Designing a minibinder against an HTH-type transcriptional regulator

The binder covers a helical, largely hydrophobic surface of its target, an HTH-type transcriptional regulator, where leucines, valines, methionines and tryptophans lie among a few polar and charged residues. All structures and binding effects described here are computed, not measured.

Target sequence: MEYQEAKEKFISTWGSLGSLWGINKAMAQIQALLFISTHPLSMEDIMEDLKISRGNTSMNLRQLMDWGIVTKVLISGERKEFFTTEKDVQELARTVAKERSRREIRPVIKVLEEVSTIKDDGTEKTKELIKQTKALNQLTQDLDTLMNKMVNQKQNWLTKSVLKLMT

Starting binder, with three helices: SEAERLAAEVRRLQRALRRQINDFAAYMDETAAKIEAIEDPEERARYMREYSVGFVFGEGGLLDRLRVIFDTFHELLAAVARSQ

Here is the predicted structure of the unmutated complex.
């Protein structure tokens, strides 16, 4: 199998796996290209390699950077922006979990804490709101605890040395 | 009634989410236990090399399980909003 064929197969396969992370196929393919590359790539490199438009590339790179899994890098003597991705699979998984908690769990916790200050006026409507808020808050805190277990897990799971050898 | 249907949907989603959280935690603990049971450092490193990508990124792995959890969480939030 020629290098170019193997590269294309890797990106396609990895792109299909990206849906398991909750990211779209184009984001996963860009991340896969950056993951397999031995050096940071410019936007033009990504566009040419994946045959996608500048707008599509820019949009997906922005989303990947918002997730914290792609980083913009400055190369001395170059005017272009270059991009790279986290190569440690364990750190990548931690970053995804951390970002999902920040975006999707923490705002809900904040709202539920605000609603929990409602005065019980004795009406059935207020009592039902309090009961439902308490139940949802418990589930949301349990989910936050799960995410914190994953984010803060430092003990020997998926060590960097093991993950480096698999790249 | 619609109110009873929505309340039942909320309870179903609450149970599903709790099960998914427990299953995820069990999956992590089972994997950690398998790794810790390997006493030989070289064998442990080989095991982690061979399985780490699939464990994290594969079908039924950590990130797939997280996707399912967050899908259920968002569906539950939407169901609660409709029930108000």
């Amino acid at each position: 199998m020629e290098y170019q064929e193997a590269k294309e197969k890797f990106i396609s396969t990895w792109g299909s796996l990206g849906s398991l992370w909750g990211i779209n196929k184009a984001m996963a393919q860009i991340q896969a290209l950056l993951f397999i590359s031995t050096h940071p790539l410019s936007m033009e490199d990504i566009m040419e390699d994946l045959k996608i438009s500048r707008g599509n590339t820019s949009m997906n790179l922005r989303q990947l950077m918002d997730w914290g899994i792609v980083t913009k890098v400055l190369i001395s003597g170059e005017r272009k922006e270059f991009f790279t991705t986290e190569k440690d699979v364990q750190e990548l998984a931690r970053t995804v979990a951390k970002e999902r908690s920040r975006r999707e769990i923490r705002p809900v916790i904040k709202v539920l804490e605000e609603v929990s200050t409602i005065k019980d006026d004795g009406t059935e409507k207020t009592k039902e709101l309090i009961k439902q808020t308490k139940a949802l808050n418990q589930l949301t805190q349990d989910l936050d605890t799960l995410m914190n277990k994953m984010v803060n897990q430092k003990q020997n799971w998926l060590t960097k040395s093991v993950l480096k050898l698999m790249t | 009634s619609e109110a009873e249907r929505l309340a039942a949907e909320v309870r179903r989603l609450q149970r599903a989410l709790r099960r998914q959280i427990n299953d995820f935690a069990a999956y992590m603990d089972e994997t950690a236990a398998k790794i810790e049971a390997i006493e030989d450092p070289e064998e442990r490193a080989r095991y982690m090399r061979e399985y780490s990508v699939g464990f994290v990124f594969g079908e039924g792995g950590l990130l797939d399980r997280l996707r399912v959890i967050f899908d259920t969480f968002h569906e539950l939030l939407a169901a609660v909003a409709r029930s108000q």

Each step makes one or two replacements in the binder and compares the result with the reference, the best design so far.

Step 1. Changing glutamate 50 to valine and valine 56 to methionine, both in helix 2, leaves predicted binding about the same. Position 50 has no lasting contact either way. Met56 keeps target Val89 and adds Ala93, but binder Phe57 loses target Leu92, so gains and losses may cancel. The starting design remains the reference.

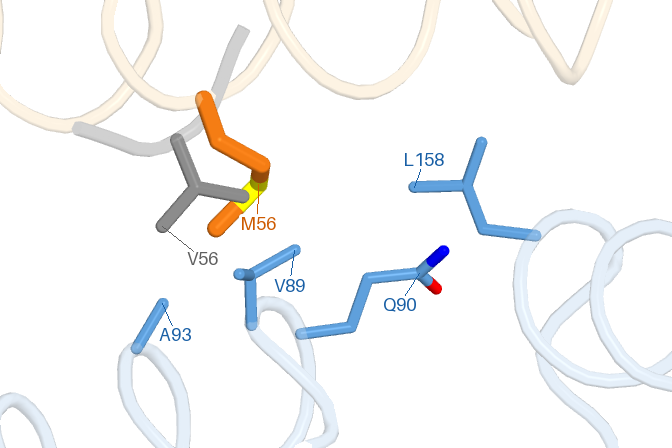
Valine 56 to methionine near target Val89 and Ala93, with the old side chain gray, the new one orange and target residues blue. Only one of the repeated predictions is pictured each time, with dashes for its possible hydrogen bonds; the text follows the consensus of the predictions, so the two can differ.

Step 2. With phenylalanine 55 to tyrosine in helix 2, the modelled interface improves. Phe55 rests on target Leu158, whereas Tyr55 only grazes Gln90. However, the binder shifts: its Ser52 gains a hydrogen bond to target Gln90, and its Val56 reaches Gln90 and Ala93. The added hydroxyl may therefore help indirectly. Tyr55 is carried forward.

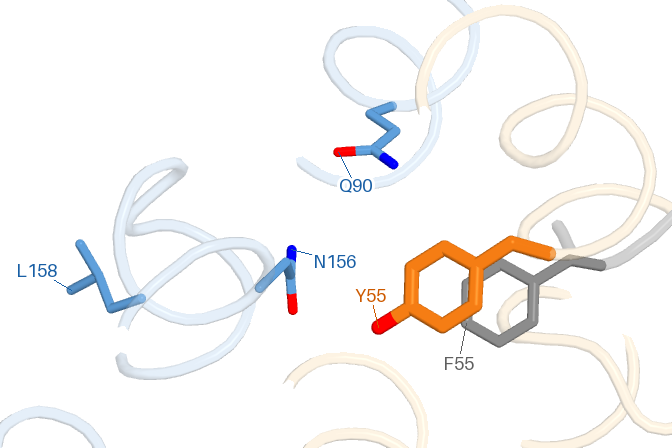
Phenylalanine 55 to tyrosine, with target Gln90, Asn156 and Leu158.

Step 3. The variant with methionine 48 to phenylalanine in helix 2 and leucine 66 to alanine in helix 3 is predicted to bind far worse. Phe48 keeps target Trp157 and adds Gln90 and Leu158, but Ala66 no longer reaches target Met147, and binder Ser52 loses its hydrogen bond. A cavity at position 66 is one plausible cause. Neither replacement is kept.

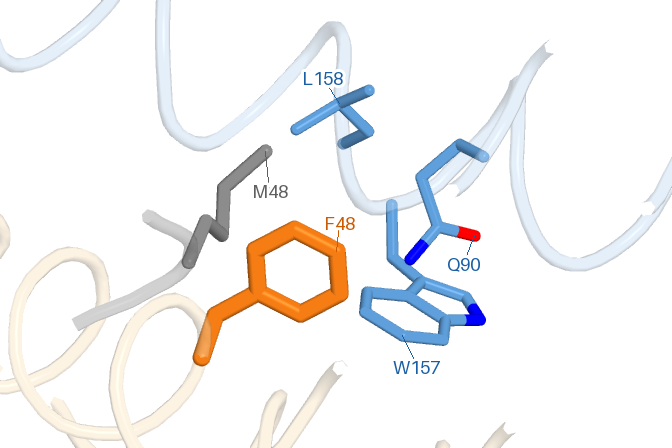
Methionine 48 to phenylalanine, with target Gln90, Trp157 and Leu158.

Step 4. Together, phenylalanine 24 to isoleucine in helix 1 and isoleucine 69 to tryptophan in helix 3 are predicted to diminish binding greatly. In the reference, Phe24 covers target Leu146 and Met150, and Ile69 meets Leu143. The variant cannot be placed reliably, so lost packing and crowding are only conjectures.

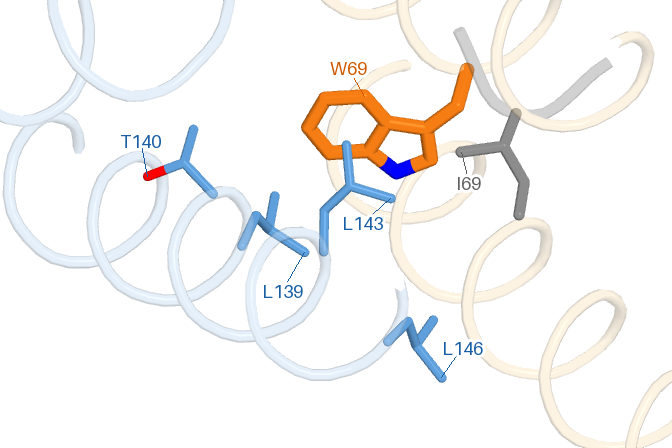
Isoleucine 69 to tryptophan, with target Leu139, Leu143 and Leu146.

Step 5. Isoleucine 21 to glutamine, in helix 1, is far inferior by the score. Binder Ile21 lies against target Leu143 and Leu146, and with glutamine no dependable binding arrangement emerges. A polar amide probably suits these leucines poorly, since they offer its hydrogen-bonding groups no side-chain partner.

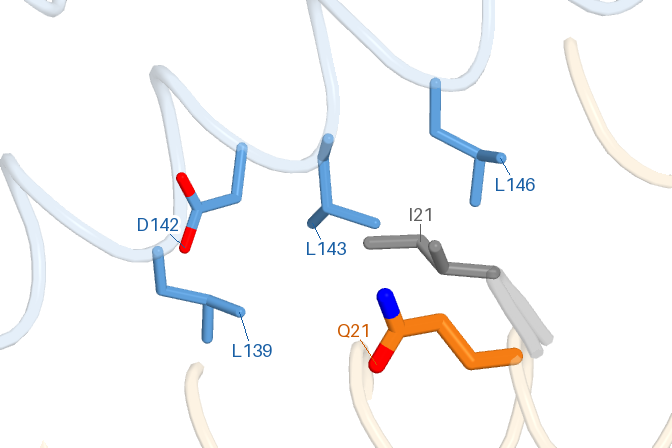
Isoleucine 21 to glutamine, with target Leu143 and Leu146.

Step 6. The modelled interface deteriorates with methionine 48 to tryptophan and leucine 66 to tryptophan. Trp48 adds target Gln90 to Trp157, and Trp66 extends beyond target Met147 to Val96, Ala97 and Met150. Yet binder Ser52 loses its hydrogen bond to target Gln90, and Val56 its contact there. The bulky rings may disturb the surrounding fit, and both are dropped.

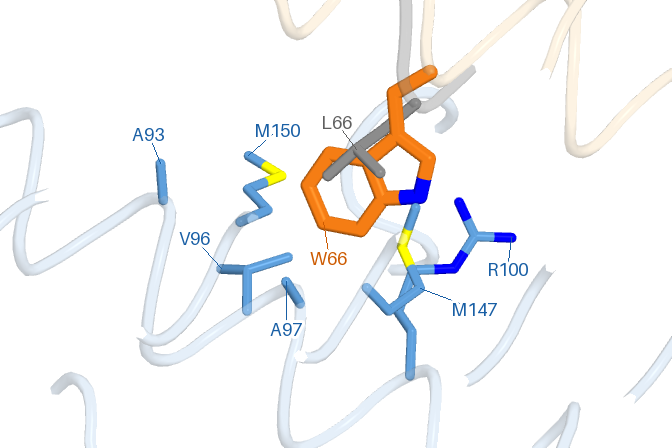
Leucine 66 to tryptophan, with target Val96, Ala97, Met147 and Met150.

Step 7. With aspartate 29 to tyrosine in helix 1 and phenylalanine 70 to tryptophan in helix 3, the design is predicted to bind far worse. Asp29 has no stable contact in the reference, while Phe70 sits among target Arg100, Glu104, Ile105 and Met147. That pocket may be too tight for tryptophan, but the variant's placement is too uncertain to tell.

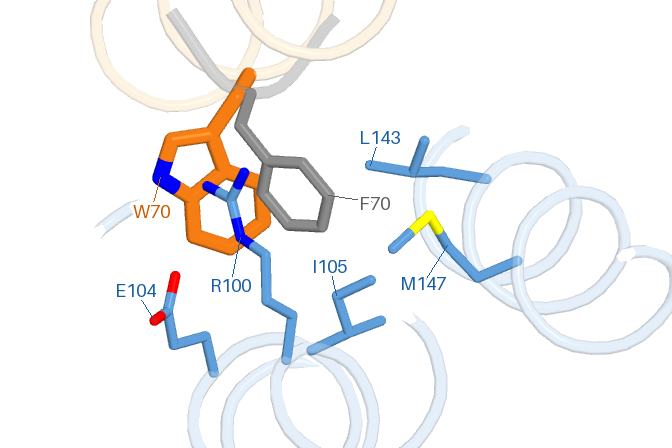
Phenylalanine 70 to tryptophan, with target Arg100, Glu104 and Ile105.

Step 8. Glutamate 36 to aspartate, in helix 1, makes little difference to predicted binding. The shorter side chain keeps its charge and gives up a glancing contact with target Lys160, which probably contributes little. The reference stands.

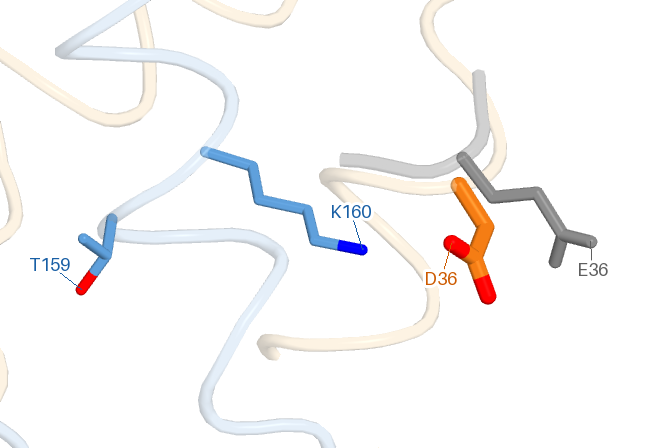
Glutamate 36 to aspartate, with target Thr159 and Lys160.

Step 9. Leucine 66 to methionine with aspartate 71 to asparagine, both in helix 3, is predicted to boost binding. Where leucine meets only target Met147, Met66 also reaches Val96, Ala97, Arg100 and Met150. Its flexible chain plausibly fills this space without tryptophan's bulk. Position 71 makes no persistent contact, although its contribution cannot be excluded. Both replacements enter the reference.

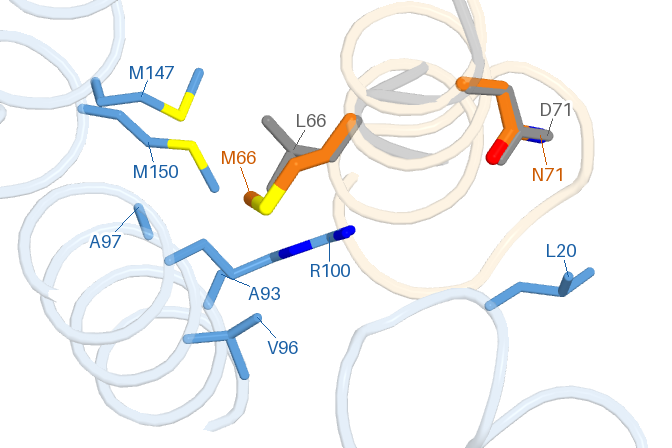
Leucine 66 to methionine and aspartate 71 to asparagine, with target Val96, Arg100, Met147 and Met150.

Step 10. Changing leucine 63 to arginine and arginine 67 to glycine, also in helix 3, gives a design that is superior by the score. Position 63 keeps target Trp21 and trades Ala93 and Val96 for target Leu17 and Leu20. At position 67, packing against target Leu20 gives way to a hydrogen bond between the backbones. Binder Val56 and Met66 also gain target Trp21. Glycine may allow a closer approach while arginine's long stem supplies packing, but their effects cannot be separated. Both are kept.

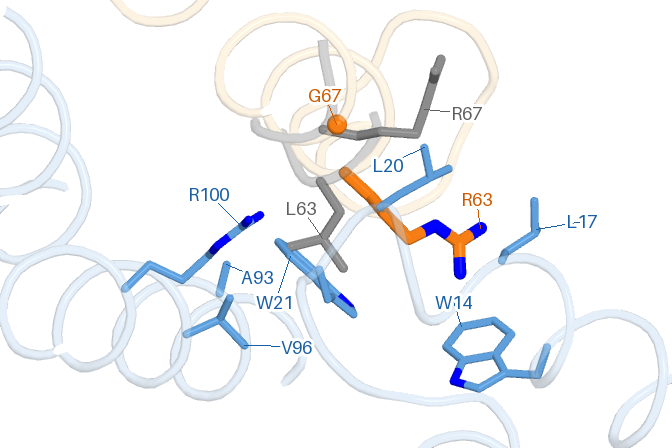
Leucine 63 to arginine and arginine 67 to glycine, with target Leu17, Leu20 and Trp21.

Step 11. After isoleucine 35 to methionine in helix 1, the modelled interface is about as good as before. Either hydrophobic side chain rests on target Trp157, and a new hydrogen bond from binder Arg44 to target Ser161 brings no evident benefit. Ile35 stays.

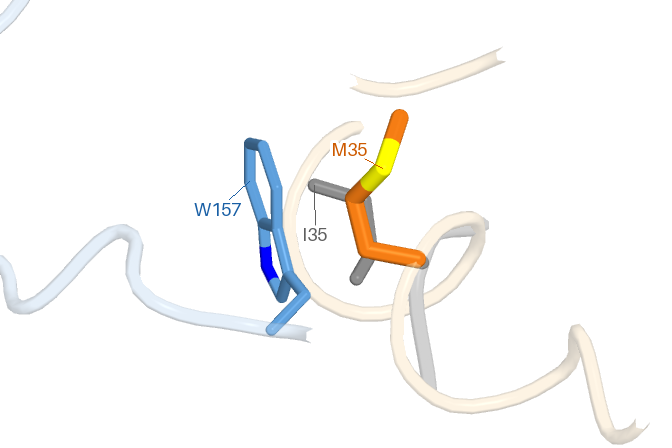
Isoleucine 35 to methionine, with target Trp157.

Step 12. Isoleucine 21 to histidine with isoleucine 35 to tryptophan is far inferior by the score. In the reference, Ile21 contacts target Asp142, Leu143 and Leu146, and Ile35 contacts Trp157. The variant yields no trustworthy complex. As in step 5, polarity at binder position 21 may be responsible, though Trp35 could contribute.

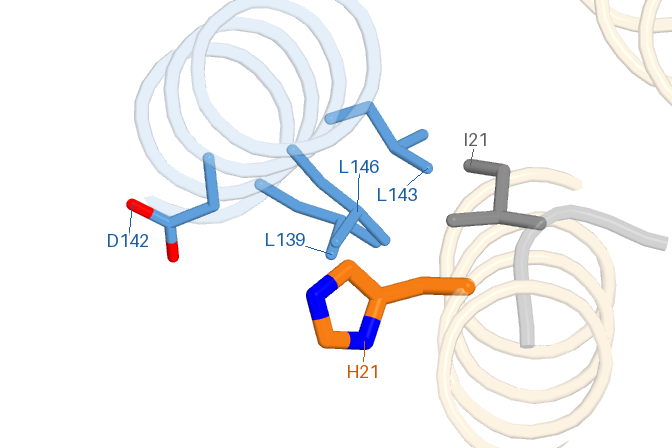
Isoleucine 21 to histidine, with target Asp142, Leu143 and Leu146.

Step 13. With arginine 18 to glutamine in helix 1 and arginine 63 to phenylalanine, the modelled interface deteriorates sharply. Gln18 still touches target Leu139 but loses the salt bridge to Asp142. Phe63 keeps target Trp21 while leaving target Leu17 and Leu20 for Ala93, Val96 and Ala97, and binder Val56 and Met66 lose target Trp21. Either the missing charge pair or the rearranged packing could explain the decline.

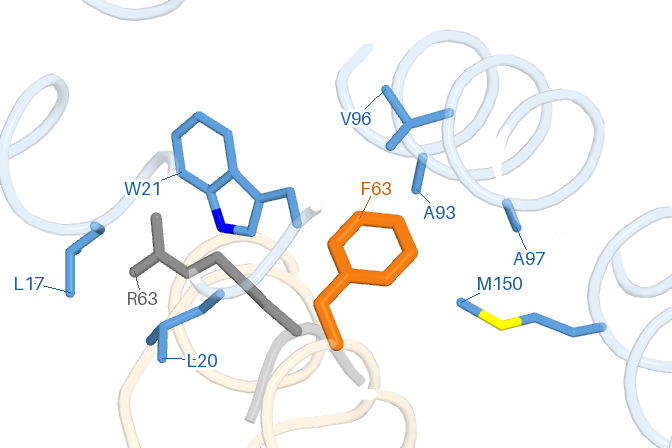
Arginine 63 to phenylalanine, with target Leu17, Leu20, Trp21 and Val96.

Step 14. Proline 41 to valine and arginine 44 to isoleucine, in helix 2, are together predicted to diminish binding severely. Neither original residue holds a steady contact with the target, and the variant has no reliable placement, so the contacts do not explain this result.

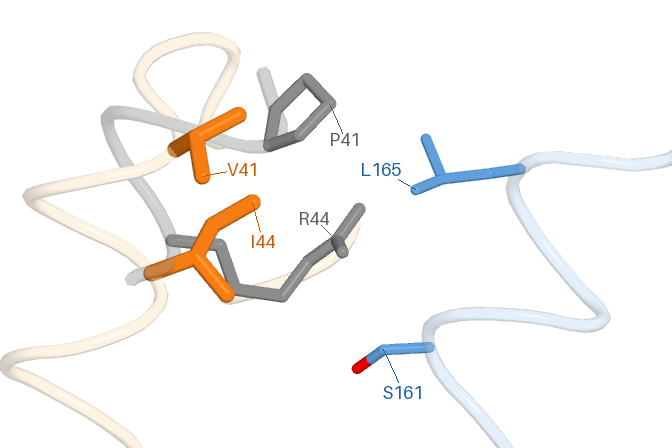
Proline 41 to valine and arginine 44 to isoleucine, overlaid on the reference pose near target Ser161 and Leu165.

Step 15. Methionine 66 to glutamate gives a design predicted to bind far worse. Met66 nestles among target Trp21, Val96, Ala97, Arg100, Met147 and Met150, whereas Glu66 merely brushes part of that pocket. Burying a negative charge there probably costs more than nearby Arg100 can repay. Met66 stays.

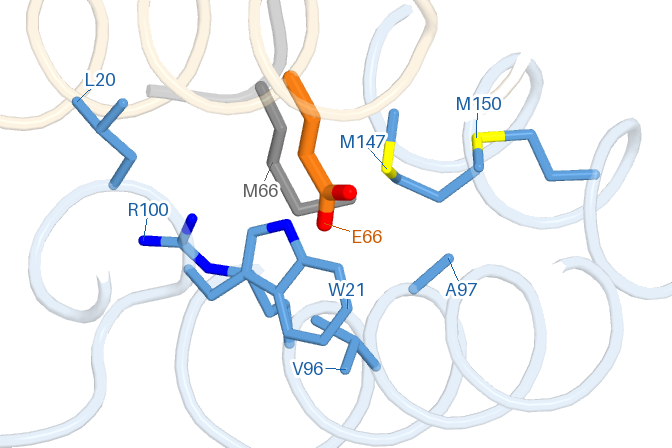
Methionine 66 to glutamate, with target Trp21, Val96, Arg100 and Met147.

The best design overall is the reference from step 10: SEAERLAAEVRRLQRALRRQINDFAAYMDETAAKIEAIEDPEERARYMREYSVGYVFGEGGLRDRMGVIFNTFHELLAAVARSQ

It carries Tyr55, Arg63, Met66, Gly67 and Asn71, and is predicted to bind far better than the start, with a confidently modelled interface. In this complex, Tyr55 hydrogen-bonds to target Gln153 and leans on Trp157.

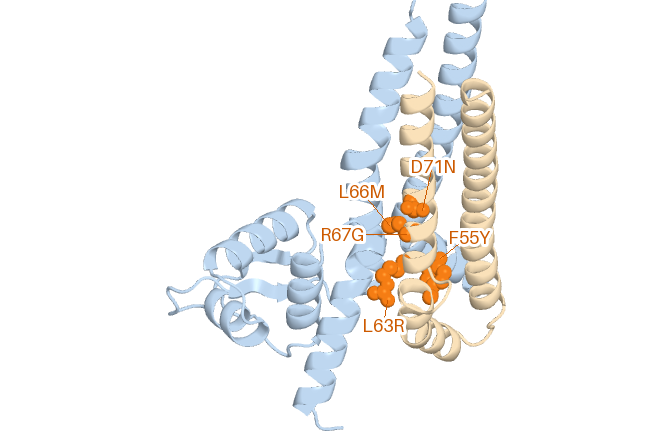
The final complex, with the target pale blue, the binder pale orange and side chains that differ from the start as orange spheres.

Against this target, the predictions favor a hydrophobic binder face with well-matched side-chain sizes. It has Ile21, Phe24 and Ile69 over the patch around target Leu143 and Leu146, Phe70 beside target Ile105, and a flexible, uncharged methionine at 66 between target Val96 and Met147. They also favor tyrosine at 55, and Arg63 paired with Gly67 against target Leu20 and Trp21. Polar links accompany this packing, from binder Arg18 to target Asp142 and from binder Ser52 to target Gln90.

The clearest things to avoid are a polar side chain at binder position 21 and a negative charge at 66. On the weaker evidence of paired replacements, the predictions also disfavor alanine or tryptophan at 66, aromatic rings at 48, tryptophan at 69 or 70, and losing the Arg18 salt bridge.